This site on an actinomycete deazaflavin-dependent oxidoreductase of the nitroreductase family posed a mixed chemical problem: hydrophobic side chains lay among charged residues and glycine-rich loops, whose polar groups are costly to bury without partners.

Target sequence: MESDATATDFNQPVIDEFRAHGGRVGGMFEGATLALLTTTGARTGRRRSSPVGWVSVDGRHVVVASAGGAPANPSWYTNLVADPRLTVENGTDTYAATAEILRGQDRADLWDRVIAVAPGYADYQNRTAREIPLIVIRRQ

Starting antibody Fv: VH: EVQLVESGGGLVQPGGSLRLSCAASGLTLKYWDMSWVRQAPGKGLEWVSVFYKNGRTNNADSVKGRFTISRDNSKNTLYLQMNSLRAEDTAVYYCARHLGPGEMDVWGQGTTVTVSS VL: DIQMTQSPSSLSASVGDRVTITCRASQSVYNYLNWYQQKPGKAPKLLIYAASLLESGVPSRFSGSGSGTDFTLTISSLQPEDFAIYYCQENSYYTHGITFGPGTKVDIK

Computed backbone of the complex, before any changes:
Amino acid sequence: MESDATATDFNQPVIDEFRAHGGRVGGMFEGATLALLTTTGARTGRRRSSPVGWVSVDGRHVVVASAGGAPANPSWYTNLVADPRLTVENGTDTYAATAEILRGQDRADLWDRVIAVAPGYADYQNRTAREIPLIVIRRQ
Amino acid sequence: EVQLVESGGGLVQPGGSLRLSCAASGLTLKYWDMSWVRQAPGKGLEWVSVFYKNGRTNNADSVKGRFTISRDNSKNTLYLQMNSLRAEDTAVYYCARHLGPGEMDVWGQGTTVTVSS
Amino acid sequence: DIQMTQSPSSLSASVGDRVTITCRASQSVYNYLNWYQQKPGKAPKLLIYAASLLESGVPSRFSGSGSGTDFTLTISSLQPEDFAIYYCQENSYYTHGITFGPGTKVDIK
């Protein structure tokens, strides 16, 4: 459904278009609702921006670490585990935020609501053995 | 079970029109980007048109101004209106669901369009 | 527009052979490159997405590699059911659409 790209070099044209056009990215991303997450690299300490799919459910903003069903979690998720502070760009809005990684029944309940509005994430889950993480983004 | 079933193909003279339909079952079209892809006899695959889930569309240059893709959510059906048909439009036309960006993971069986005088 | 080429256009191979098919794009498509298999009279079937990731239900003898402009599909040990035409397909976000390669026909000897 939407790309959860993890490599900065492969993301740069998407980031550039996002910033130039108020969060809108055309071509294959035309159908996607994207945000940019800027995280601190867990190994490098450097800030990295990643375009990610963005879901609004029950007044909460949720990002899904699906990576298209790839076998490994995307690096931006690993970064948020190490340091949950991030910058979010959504449309033309830029703000500081904190990531809350959901676990257990809270994750399971939110997953059901997420796939009700974005069913492609269920298909991505079927592509992989890992449990795809859900992350609630809380504006500071 | 997810299925896409195309219909509306047939024999038509150059300059004529046809409307193709793609009826979906096991998926709700409004959640997915959807494409038409064609294949001329003995030739490769050629993308024709996409309907993005946000309602925007894009057509291949070879069909711009002649073909219009559309979606009827109440009937869960995708359409391709083909006008000003030419001999080179002769092909099997498939509809396809995109799972990821441009990843066409579900295809219909195709419907045949023949444009001949 | 992006031009896609595939090599070879056709090949003949024996069951058990390692088969390699290449795909080249006229400009970088990053890892937004998919591979499809098509048997006579049938719709295409997705094999590989994101250049290297295996679609569900596809046998592990299929693998994909590459990024940017040069990509490879490999069948490690050809089976009788692998006789088909194989297409690469790009979907970069700056193109005016989607481009398929011309196809590679794989026949059994």

All structures and binding effects described here were computed rather than measured. Numbering runs sequentially along each chain; binder residues are marked VH or VL, and unmarked residues belong to the target.

## Variant 1: VH 32 and 53, VL 92

VH W32V and K53Q accompanied VL S92T. The tryptophan had packed against Pro119 and Gly120, the lysine met Gly31, and the serine grazed Map28's side of the site, at Met28. With these mutations, predicted affinity rose, setting a new baseline. VH Val32 lacked steady contact, VH Gln53 kept Gly31, VL Thr92 remained marginal, and VH Tyr31 gained Val117. The contacts did not readily explain the gain.

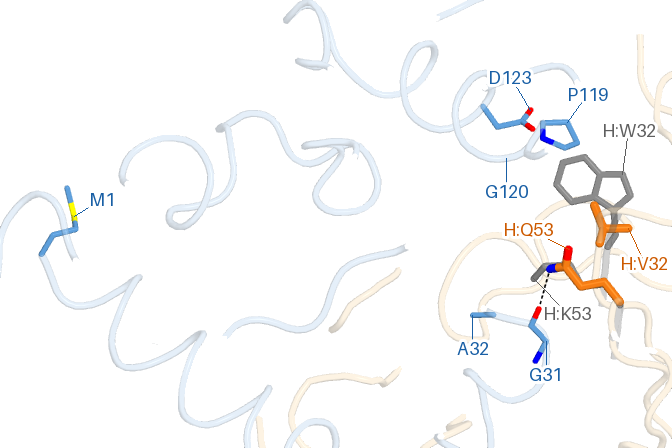
VH W32V and K53Q (old side chains gray, new orange) near target Gly31, Pro119 and Gly120 (blue). In every panel, a dashed line is a polar contact in that particular model; the text counts only contacts that most of the models share.

## Variant 2: VL 53, 92 and 93

VL L53P, T92S and Y93W replaced a leucine touching Ala70, the marginal threonine, and a tyrosine that hydrogen-bonded to Pro13's backbone and contacted Val14, Glu17 and Val25. Predicted affinity went down. VL Trp93 met Pro13 and Phe29 without that bond, and VL Pro53 left Ala70; either loss could have mattered.

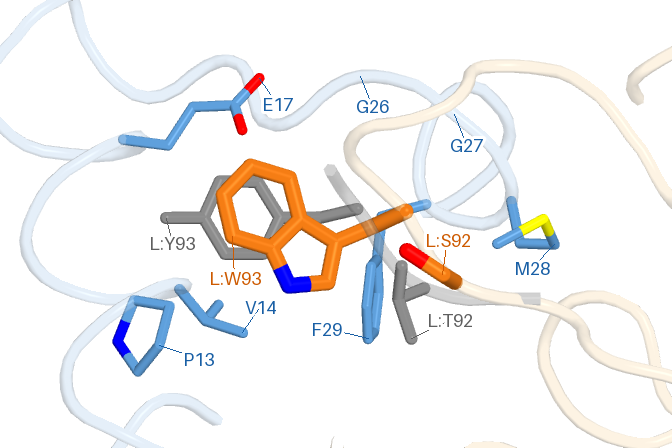
VL Y93W and T92S near Pro13, Met28 and Phe29.

## Variant 3: VH 52 and 100, VL 93

VH Y52V and G100R joined VL Y93F. Previously, VH Tyr52 touched Glu30, the VH Gly100 backbone hydrogen-bonded to Tyr124, and VL Tyr93 bonded to Pro13. Modelled engagement was severely impaired. No reliable pose emerged, leaving the cause unresolved.

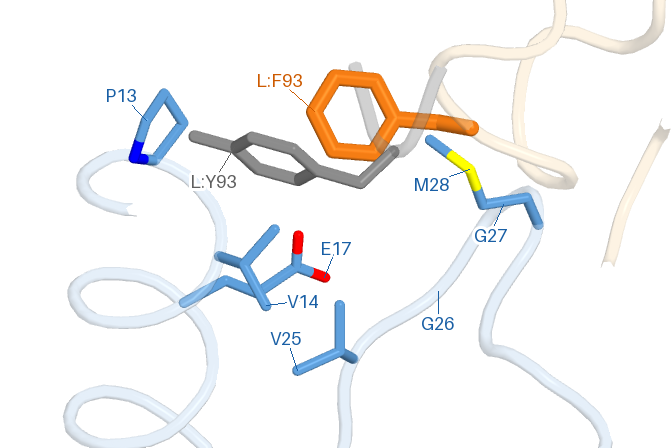
VL Y93F, overlaid on the baseline pose, near Pro13, Val14 and Glu17.

## Variant 4: VH 99, 100 and 102

VH L99R, G100S and G102L altered a leucine lying against Gly120, Asp123 and Tyr124, the glycine bonded to Tyr124, and another grazing Met28. When these went in, computed affinity fell sharply. The binder could not be placed confidently; replacing both glycines may have strained CDR-H3.

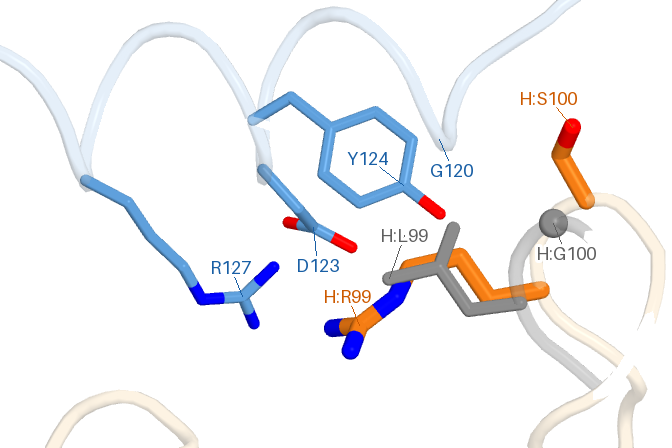
VH L99R and G100S near Asp123, Tyr124 and Arg127.

## Variant 5: VH 54 and 103, VL 49

VH N54S and E103K came with VL Y49H. The asparagine had bonded to Glu30's backbone, the glutamate formed a salt bridge with Arg127, and the tyrosine touched Arg127 while bonding to Gly68's backbone. Predicted affinity went far down, with no dependable pose. Repulsion between the new lysine and Arg127 was a plausible cause, though not isolated.

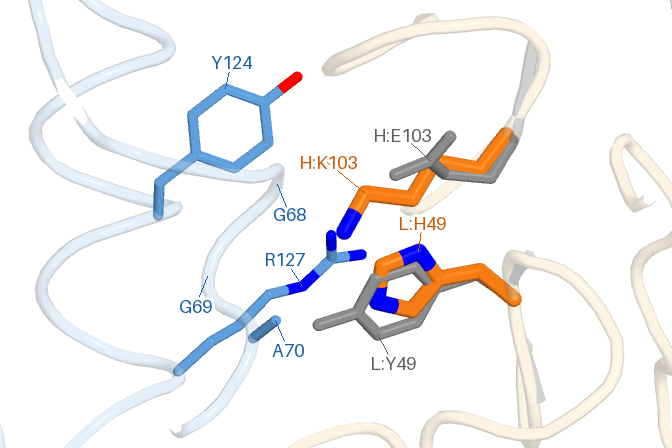
VL Y49H and VH E103K, overlaid on the baseline pose, near Gly68 and Arg127.

## Variant 6: VH 33 and 100

VH D33N and G100F replaced an aspartate skimming Gly31 and the glycine bonded to Tyr124. Expected engagement was enhanced, and both mutations entered the baseline. VH Asn33 hydrogen-bonded to the backbones of Met28 and Glu30, while VH Phe100 kept the Tyr124 bond and covered Met28, Phe29 and Ala32. Hydrophobic burial may have helped, as may exchanging a negative charge near Glu30 for a hydrogen-bond donor.

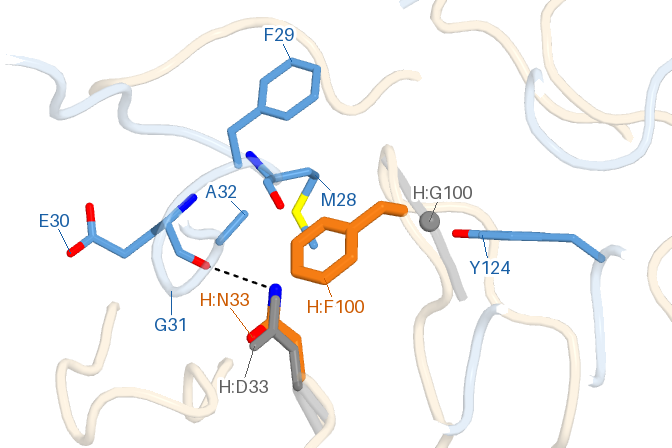
VH G100F and D33N near Met28, Phe29, Glu30 and Tyr124.

## Variant 7: VH 98, VL 53

VH H98Y and VL L53Y enlarged residues resting on Met28 and Ala70, respectively. With both tyrosines present, predicted affinity fell steeply. Crowding at either position was possible, but no trustworthy pose was available to show it.

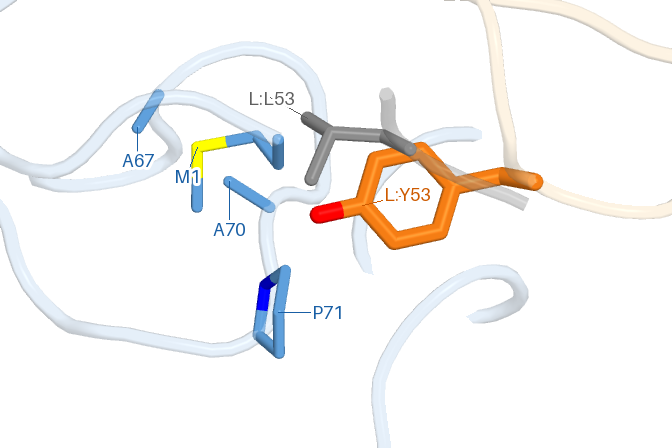
VL L53Y near Ala70 and Pro71.

## Variant 8: VH 100, 103 and 105

VH F100M, E103D and D105I changed the phenylalanine covering Met28, Phe29 and Ala32, the glutamate paired with Arg127, and an aspartate close to Asp123. Predicted affinity stayed about the same, and the baseline stood. VH Met100 retained Ala32 and the Tyr124 bond, VH Asp103 kept the salt bridge, and VH Ile105 touched Asp123. Relief of charge repulsion may have offset lost packing.

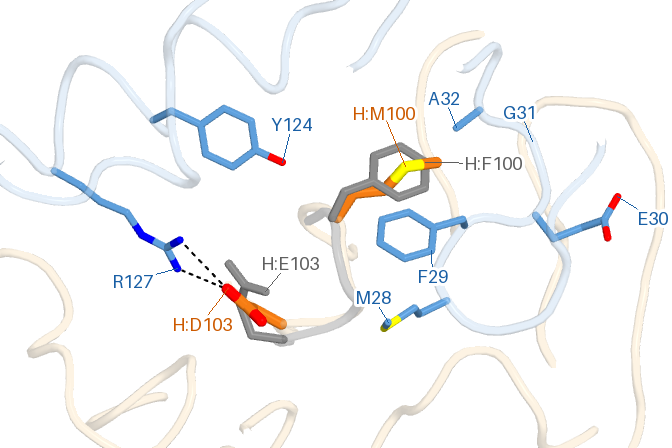
VH F100M and E103D near Ala32, Tyr124 and Arg127.

## Variant 9: VH 52 and 100

VH Y52Q and F100M removed the ring against Met28 and Glu30 and the ring covering Met28, Phe29 and Ala32. Modelled engagement was greatly impaired, and the pose became uncertain. The methionine had been tolerated in variant 8, so suspicion fell on losing the tyrosine, although the accompanying mutations differed.

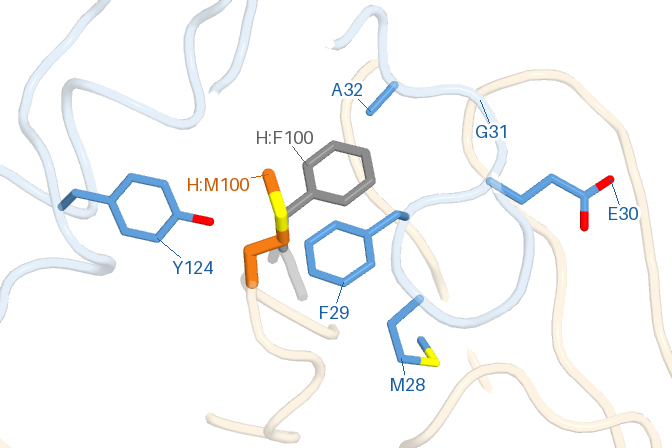
VH F100M near Met28, Phe29 and Ala32.

## Variant 10: VL 30 and 94

VL Y30L and Y94K replaced one tyrosine on Phe10 and Pro13 and another on Glu17, Gly26 and Gly27. When they were introduced, computed affinity roughly held; neither was kept. VL Leu30 retained Phe10, while VL Lys94 only brushed the glycines, suggesting that neither ring was essential.

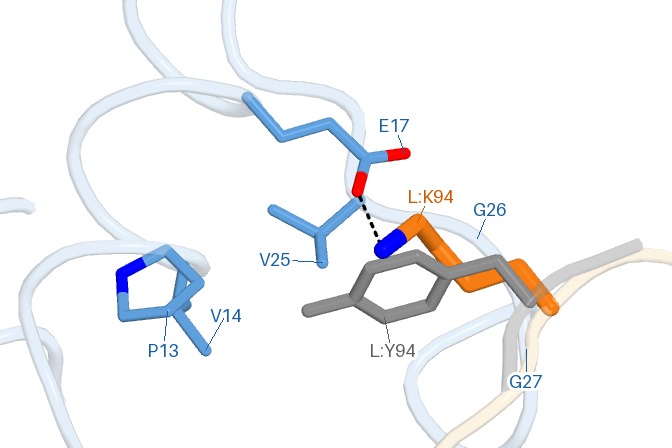
VL Y94K near Glu17, Gly26 and Gly27.

## Variant 11: VH 102, VL 49

VH G102D and VL Y49H changed the glycine grazing Met28 and the tyrosine contacting Gly68 and Arg127. Predicted affinity went down sharply. Yet VH Asp102 packed against Met28, and VL His49 kept both partners while adding a hydrogen bond to Arg127. Placing a charge against methionine may have been costly, and VH Phe100 also lost its Met28 contact.

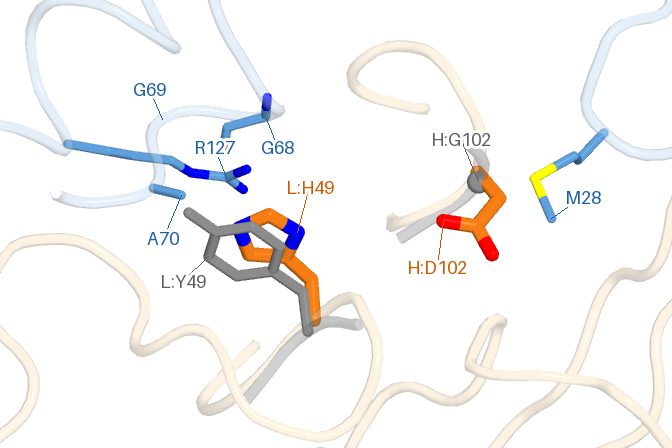
VL Y49H and VH G102D near Met28, Gly68 and Arg127.

## Variant 12: VH 31 and 32, VL 93

VH Y31K and V32F accompanied VL Y93H. VH Tyr31 had touched Val117 and Pro119; in this baseline, neither VH Val32 nor VL Tyr93 made steady contact. Expected engagement was enhanced, and this became the baseline. VH Lys31 kept Pro119 and bonded to Val117's backbone, while VH Phe32 covered Pro119 and Gly120. VL His93 hydrogen-bonded to Glu17 and Pro13's backbone and also touched Val14, Val25 and Phe29. Added contacts on both chains probably contributed, in unknown shares.

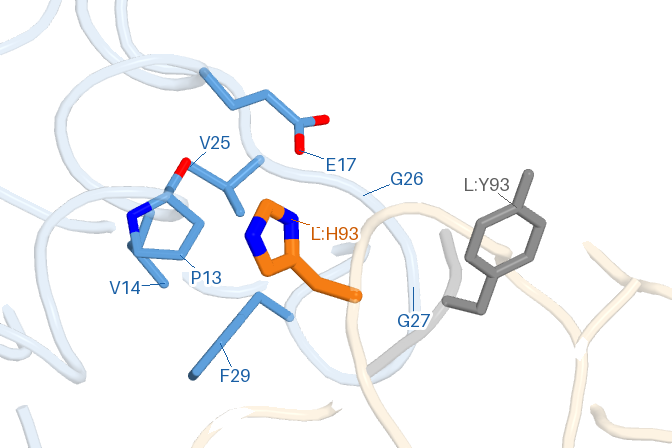
VL Y93H near Pro13, Glu17 and Phe29, with the old binder overlaid on the new pose.

## Variant 13: VL 32 and 96

VL Y32W and H96Y replaced a tyrosine bonded to Phe10's backbone and a histidine without a stable partner. With these larger rings, predicted affinity roughly held, leaving the baseline unchanged. VL Trp32 met Val14 and Phe29, and VL Tyr96 met Gly26 and Gly27. New packing perhaps balanced the lost hydrogen bond.

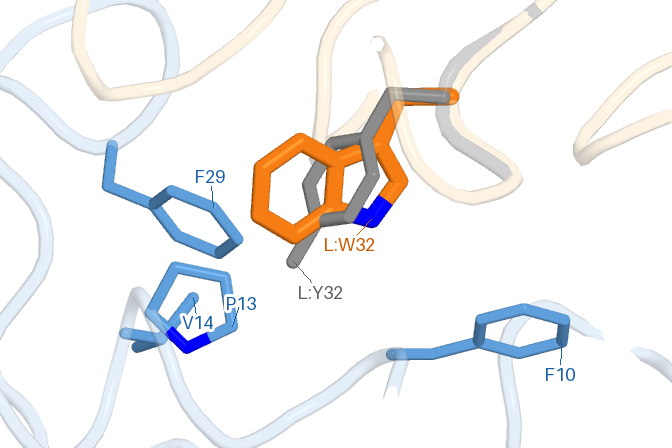
VL Y32W near Phe10, Val14 and Phe29.

## Variant 14: VH 50, 99 and 102

VH V50H, L99F and G102N changed the leucine on Asp123 and Tyr124, plus a valine and glycine that scarcely reached Met28. Predicted affinity dropped greatly, without a credible pose. Every replacement was larger, so limited room was one possible explanation.

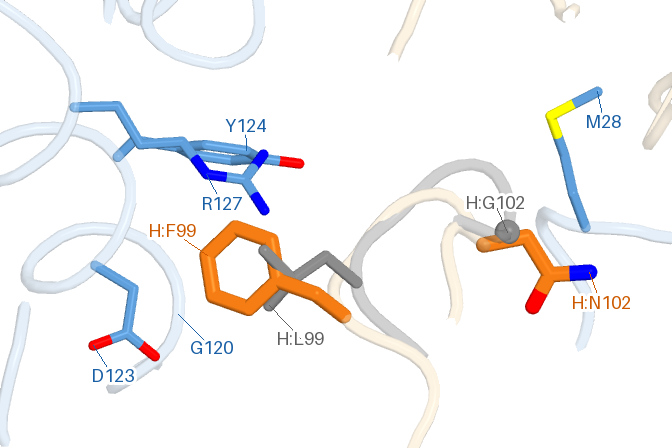
VH L99F and G102N near Met28, Asp123 and Tyr124.

## Variant 15: VH 97 and 102

VH R97L and G102N replaced the arginine salt-bridged to Asp123 and the glycine beside Met28. Modelled engagement was badly impaired, and no pose was reliable. Losing the charge pair may have hurt. Every variant replacing VH Gly102 had also fared far worse, suggesting a need for glycine, though it was never mutated alone.

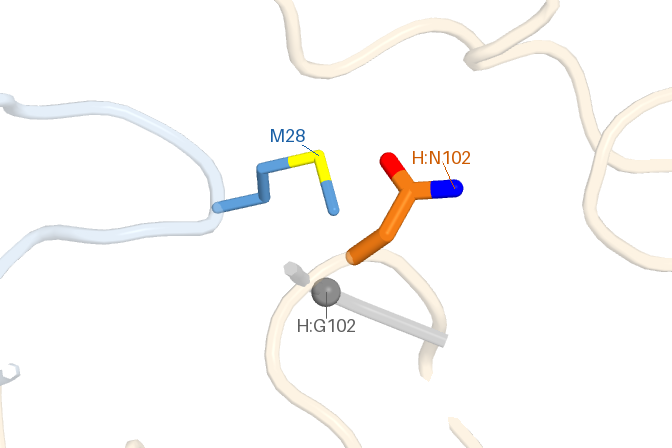
VH G102N near Met28.

## The resulting design

Variant 12 was the best overall, with far better predicted binding than the start and a confidently modelled interface. It carried VH Y31K, W32F, D33N, K53Q and G100F, plus VL S92T and Y93H.

Final sequence: VH: EVQLVESGGGLVQPGGSLRLSCAASGLTLKKFNMSWVRQAPGKGLEWVSVFYQNGRTNNADSVKGRFTISRDNSKNTLYLQMNSLRAEDTAVYYCARHLFPGEMDVWGQGTTVTVSS VL: DIQMTQSPSSLSASVGDRVTITCRASQSVYNYLNWYQQKPGKAPKLLIYAASLLESGVPSRFSGSGSGTDFTLTISSLQPEDFAIYYCQENTHYTHGITFGPGTKVDIK

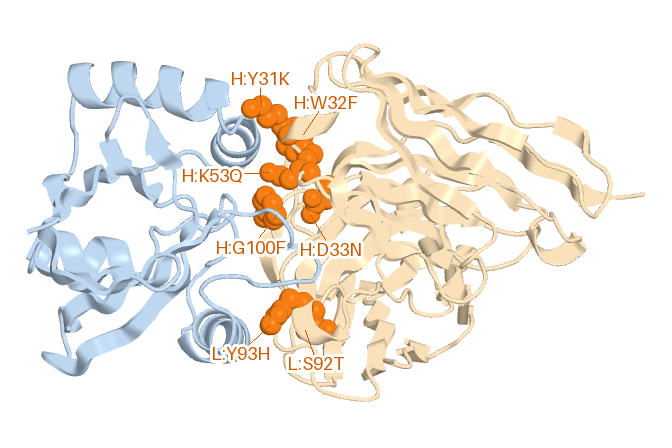
The final complex, target pale blue and binder pale orange, with side chains that differ from the start as orange spheres.

The predictions favored hydrophobic cover over Met28, Phe29 and Ala32, supplied by VH Phe100 with VH Tyr52, His98 and Pro101 alongside, and a ring at VH 32 against Pro119 and Gly120. Exposed target backbone suited hydrogen-bonding residues: VH Lys31, VH Asn33, VL Tyr49 and VL His93. Opposite charges completed the interface, with VH Arg56 facing Glu30, VH Arg97 facing Asp123, and VH Glu103 and VL Glu55 facing Arg127.

The models tolerated the changes tried at VL 30, 32, 94 and 96. They disfavored variants that replaced VH Gly102, VH Tyr52 or VL Tyr49, enlarged VH His98 or Leu99, or removed the complementary charge at VH 97 or 103. Because mutations always came in groups, each single-position preference remained an inference.